Editing a minibinder against a thiamine-binding domain protein

The target was a thiamine-binding protein domain-containing protein from Thermoactinomycetaceae.

Target sequence: MPLMEISVVPVGRESGSFSDVIREICMTVEEHGMKYQLTPTATVIEGDVEPLLRLAGDIHRRSFRKGVDRVVTALTIDDRNDEPMEMDTQVSKVRGDAGR

Starting binder sequence: SSILERFEELMRMLEYDEDVDVKELLRRLKKLAEDVLEELEKRDDADRWKISIVKFLIMILSVMLDNIDDMDKDEVKEVMKKIARHLYRIAFN

All structures and binding effects described here were computed, and none was measured.

For the F56R mutant, predicted affinity rose sharply over the starting design. The original binder had no reliably modeled placement, whereas Arg56, on helix 3, formed a salt bridge with target Glu5, hydrogen-bonded to Ser7 and lay against Ala74. These partly polar strands probably suited a long cation better than a phenyl ring. This mutant became the current lead.

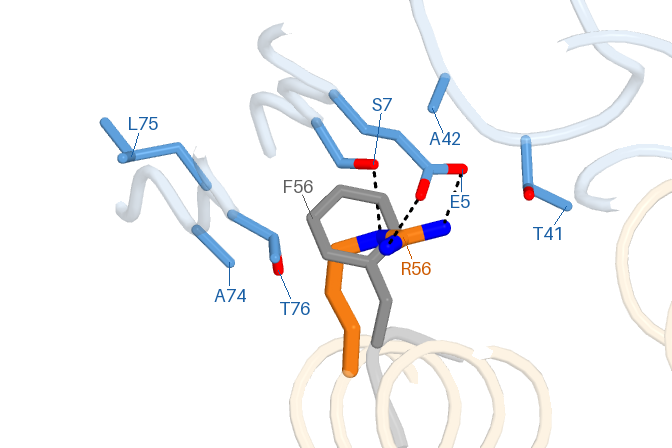
F56R, with the old side chain in gray, the new in orange, and target residues including Glu5, Ser7 and Ala74 in blue. The close-ups each come from a single predicted structure, whose polar contacts are dashed; the text follows the consensus of the predictions, so the two can differ.

M59Q with E75R was predicted to render the binder far less potent than the current lead. Binder Met59 had rested on target Ala74, and Glu75 had hydrogen-bonded to the target backbone from Gly16 to Phe18. The mutant could not be placed reliably, so either loss might have mattered. Both edits were dropped.

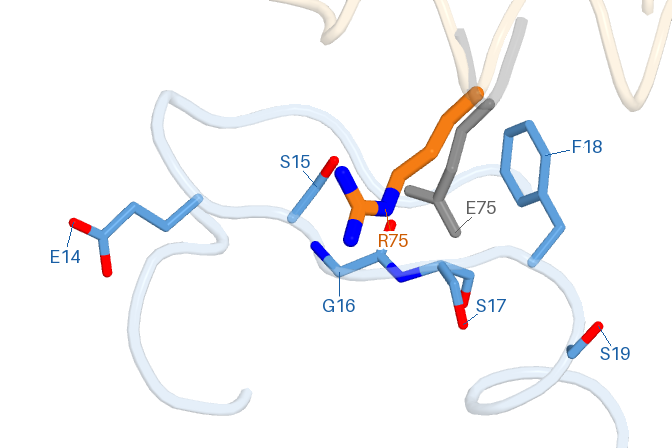
E75R beside target Gly16, Ser17 and Phe18.

D72Y with N93F likely made a looser binder than the current lead, by the predictions. Binder loop residue Asp72 had hydrogen-bonded to target Ser15, while tyrosine found no lasting partner. Binder position 93 only grazed target Gly96 either way, making the lost bond the likelier cause. Neither edit was kept.

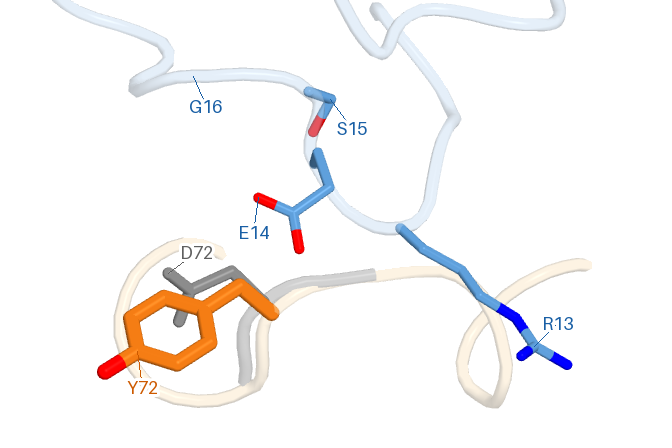
D72Y near the target loop from Arg13 to Gly16.

M71F with E75I seemed to hurt predicted binding and was set aside. In the binder loop, Phe71 kept target Val11 but traded Phe18 for Val9. Ile75 could not make the glutamate's hydrogen bonds and merely brushed target Gly16. Binder His86 also lost target Thr41, suggesting a disturbance farther along helix 4.

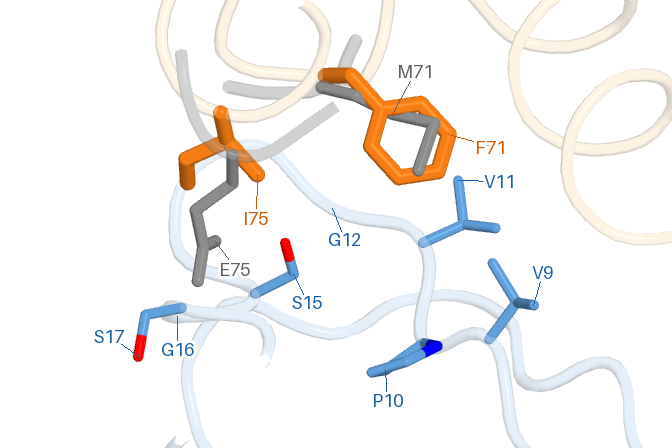
M71F and E75I with target Val9, Val11, Gly16 and Ser17.

When S52R, E75L and R89Q were modeled together, the complex was stabilized, and all three entered the current lead. On helix 3, Ser52 had hardly reached target Thr76, but arginine lay against it and paired with Asp78. Binder Leu75 gave up the glutamate's hydrogen bonds but nestled against target Pro10 and Phe18, a fit the isoleucine mutant had missed. Binder Gln89 exchanged contact with target Gly96 for light touches on Pro40 and Arg95. The salt bridge and nonpolar packing were both plausible contributors.

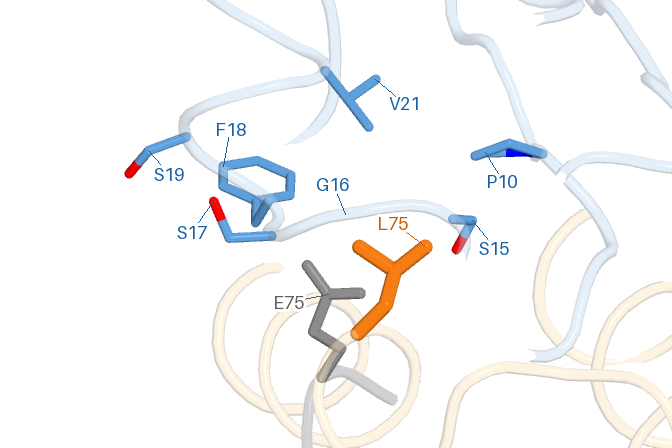
E75L with target Pro10 and Phe18.

The form carrying R56K, L57E and M64F performed worse than the current lead in the predictions and was discarded. Binder Lys56 kept the salt bridge to target Glu5 but lacked arginine's hydrogen bonds to Ser7 and Thr41, hinting that charge alone was insufficient. Binder Glu57 still met target Thr41 and Phe64 leaned more fully on Val9, but binder Leu75 and His86 both lost contacts, so the blame was hard to assign.

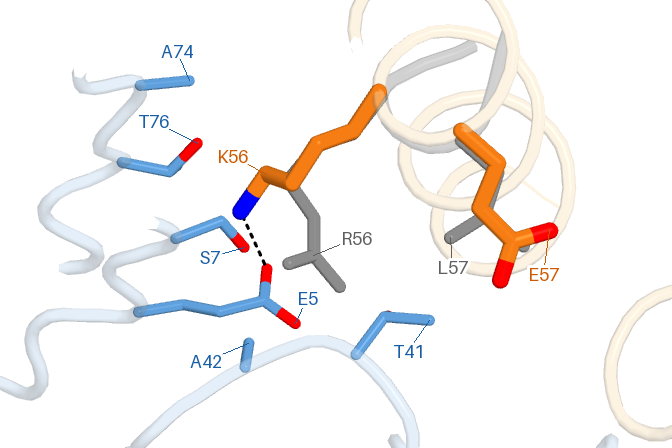
R56K and L57E facing target Glu5, Ser7 and Thr41.

For the E78W mutant, computed affinity fell relative to the current lead. Both side chains lay against target Phe18 from helix 4, but only glutamate hydrogen-bonded to its backbone. The larger ring apparently could not replace that bond, and Glu78 stayed.

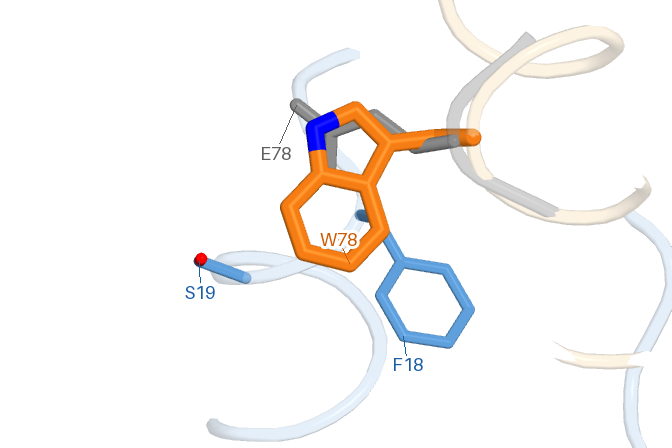
E78W next to target Phe18 and Ser19.

I60L with N67Y was predicted to render the binder more potent, and the pair joined the current lead. On helix 3, position 60 moved its contact from target Val9 to Ser7. Binder Tyr67 preserved asparagine's contact with target Val11 and hydrogen bond to Arg70, while also lying against that arginine. A ring with a polar tip can do both jobs, although its share of the gain was not isolated.

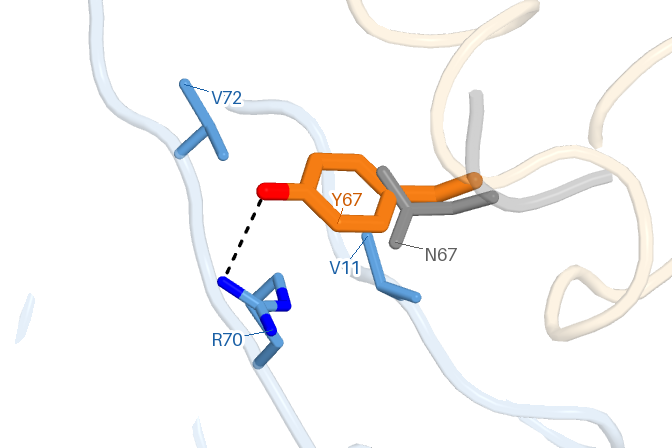
N67Y among target Val11, Arg70 and Val72.

W49V, Y67K and K82L likely made a much looser binder, as modeled, and were rejected. Binder Trp49 had covered Gln90, Lys93 and Val94 on a target helix, Tyr67 had engaged target Val11 and Arg70, and Lys82 had rested on target Phe18. No dependable complex emerged. Valine may have been too small, and Lys67 may have repelled target Arg70.

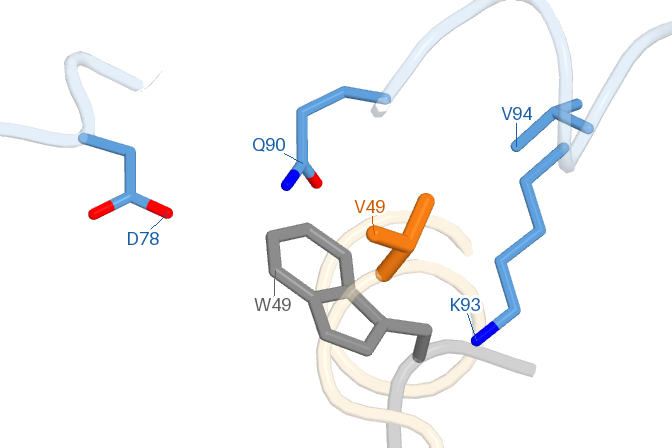
W49V opposite target Gln90, Lys93 and Val94.

R52E with D70K seemed to hurt predicted binding badly, leaving the current lead unchanged. Binder Arg52 had formed a salt bridge with target Asp78, and binder Asp70 another with target Arg13. Each reversal would bring like charges together, which could explain why the mutant had no trustworthy placement.

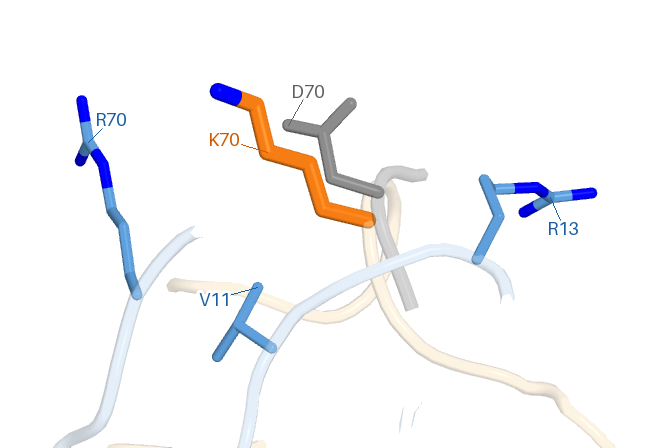
D70K near target Val11, Arg13 and Arg70.

When L60V and D72M were modeled, the complex was strongly destabilized, and neither was retained. The shorter binder Val60 only skimmed target Ser7 and Val9. Binder Met72 spread along the target loop from Arg13 to Gly16, but the main-chain hydrogen bond to Gly12 disappeared. Loop geometry perhaps mattered more than added contact.

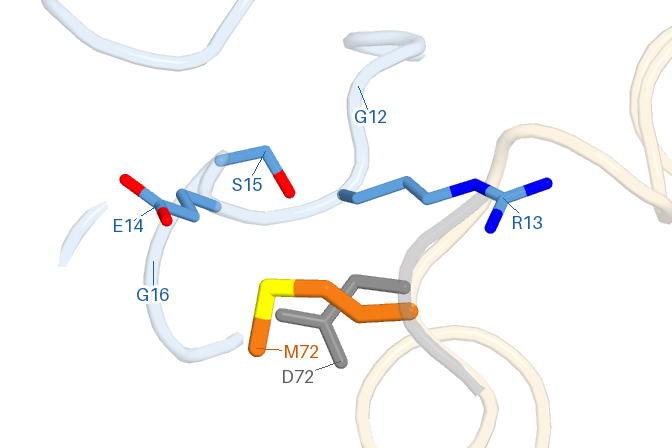
D72M along the target loop from Gly12 to Gly16.

The form carrying V54A and R85E performed better in the predictions and became the current lead. Binder position 54 made no persistent target contact either way. On helix 4, Glu85 reached target Pro40, where arginine had made no stable contact. Binder Asp72 also gained a hydrogen bond to the backbone of target Ser15, though some packing was lost elsewhere. These mixed changes did not clearly explain the gain.

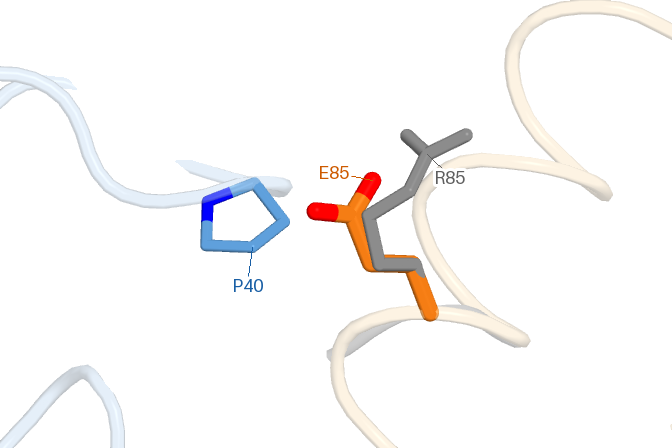
R85E beside target Pro40.

For the mutant combining I3L and I90A, predicted affinity fell steeply, and both edits were dropped. Binder position 3, on helix 1, stayed out of the interface, while Ala90 lost only isoleucine's faint contacts with target Arg95 and Gly96. Binder Trp49, Asp70 and Glu85 lost contacts too, so altered packing within the binder was a possible cause.

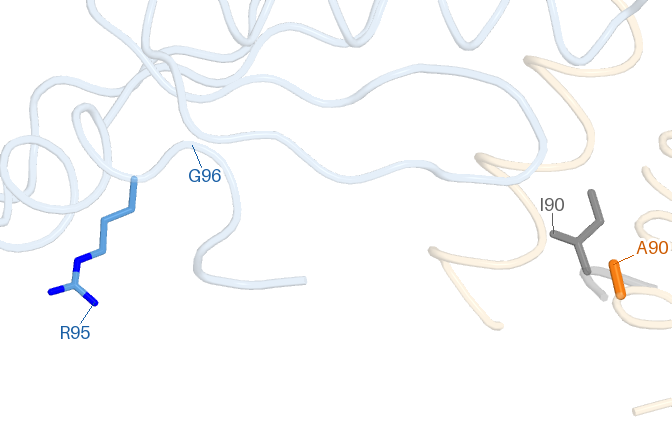
I90A near target Arg95 and Gly96.

D44P, D70E and H86S were predicted to render the binder less potent than the current lead and were not adopted. On helix 4, His86 had contacted target Pro40 and hydrogen-bonded to Thr41 and the backbone of Val94 and Arg95. Serine, probably too short to span these sites, only brushed Pro40. Binder Glu70 kept the main-chain bond to target Gly12 but lost the one to Arg13, and binder position 44 remained out of contact.

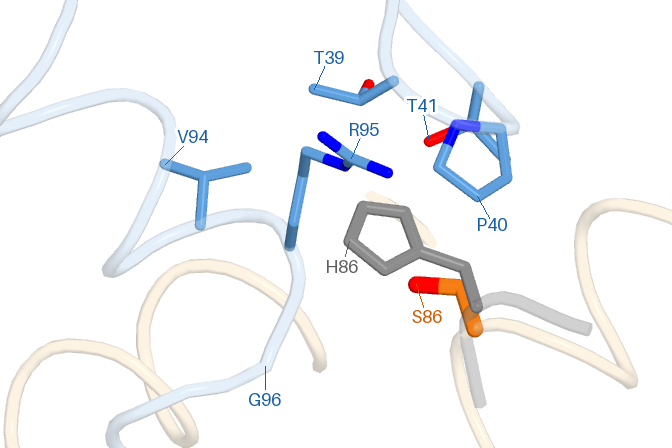
H86S with target Pro40, Thr41, Val94 and Arg95.

K50R, D69L and E78W likely made a far looser binder, as computed, so the current lead stood. Binder position 50 lost a faint contact with target Gly96, and Leu69 gained a backbone hydrogen bond to target Arg13. Tryptophan again removed the bond to the backbone of target Phe18, and binder His86 let go of target Val94 and Arg95, which may have deepened the loss.

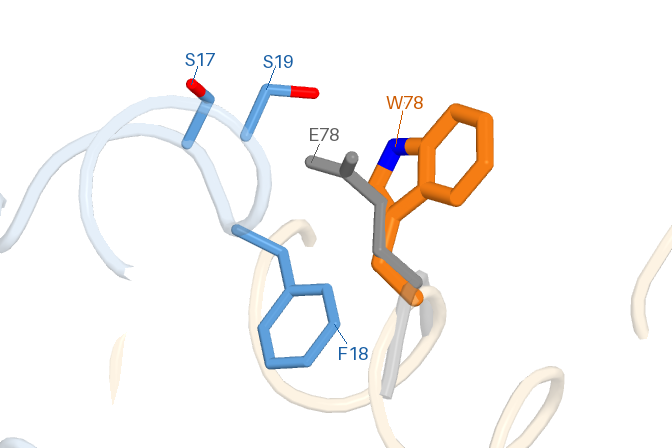
E78W with target Ser17, Phe18 and Ser19.

D72E, L75D and H86R seemed to hurt predicted binding severely and were discarded. Binder Asp72 had held the target loop around Gly12, Leu75 had covered target Pro10 and Phe18, and His86 had linked target Thr41 to Val94 and Arg95. The mutant had no reliable arrangement to inspect, but a short carboxylate beside nonpolar rings and an oversized replacement for histidine were both plausible liabilities.

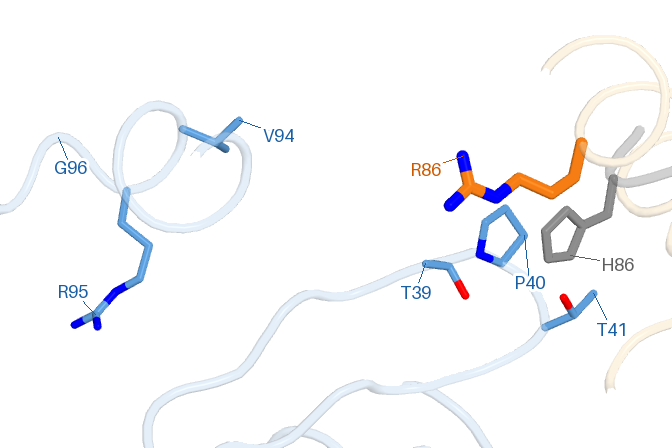
H86R among target Pro40, Thr41, Val94 and Arg95.

The best design overall carried S52R, V54A, F56R, I60L, N67Y, E75L, R85E and R89Q. It had a confidently modeled interface and was predicted to bind far better than the starting design.

Final binder sequence: SSILERFEELMRMLEYDEDVDVKELLRRLKKLAEDVLEELEKRDDADRWKIRIAKRLIMLLSVMLDYIDDMDKDLVKEVMKKIAEHLYQIAFN

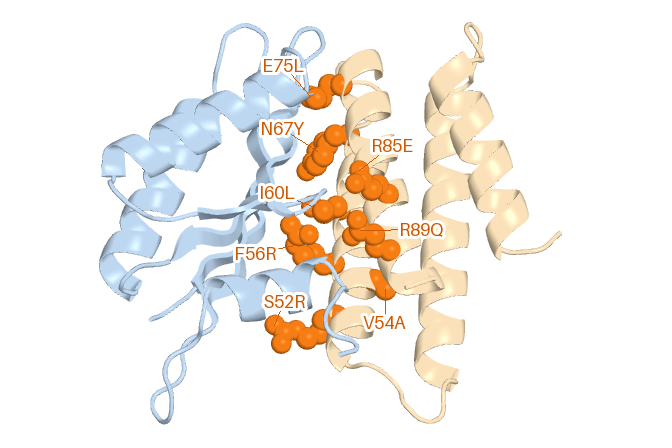
The final complex, with the target in pale blue, the binder in pale orange and side chains that differ from the start as orange spheres.

The predictions favored a binder that engaged this target through helices 3 and 4 and the loop between them. The clearest preferences, each isolated by a single edit, were arginine at 56 for target Glu5 and Ser7, and glutamate at 78 for the backbone of target Phe18. Grouped edits suggested a large aromatic at 49 against target Lys93 and Val94, a cation at 52 near target Asp78, tyrosine at 67 beside target Arg70, leucine at 75 on target Pro10 and Phe18, and histidine at 86 between target Thr41 and Arg95. Nonpolar binder residues at 59, 60, 63 and 71 covered the target's strands, while aspartates at 70 and 72 paired through their backbones with the loop around target Gly12.

The predictions disfavored mutants that reversed the charges at binder positions 52 and 70, shrank the side chains at 49, 60, 86 or 90, or traded hydrogen bonds for bulk at 72 or 78.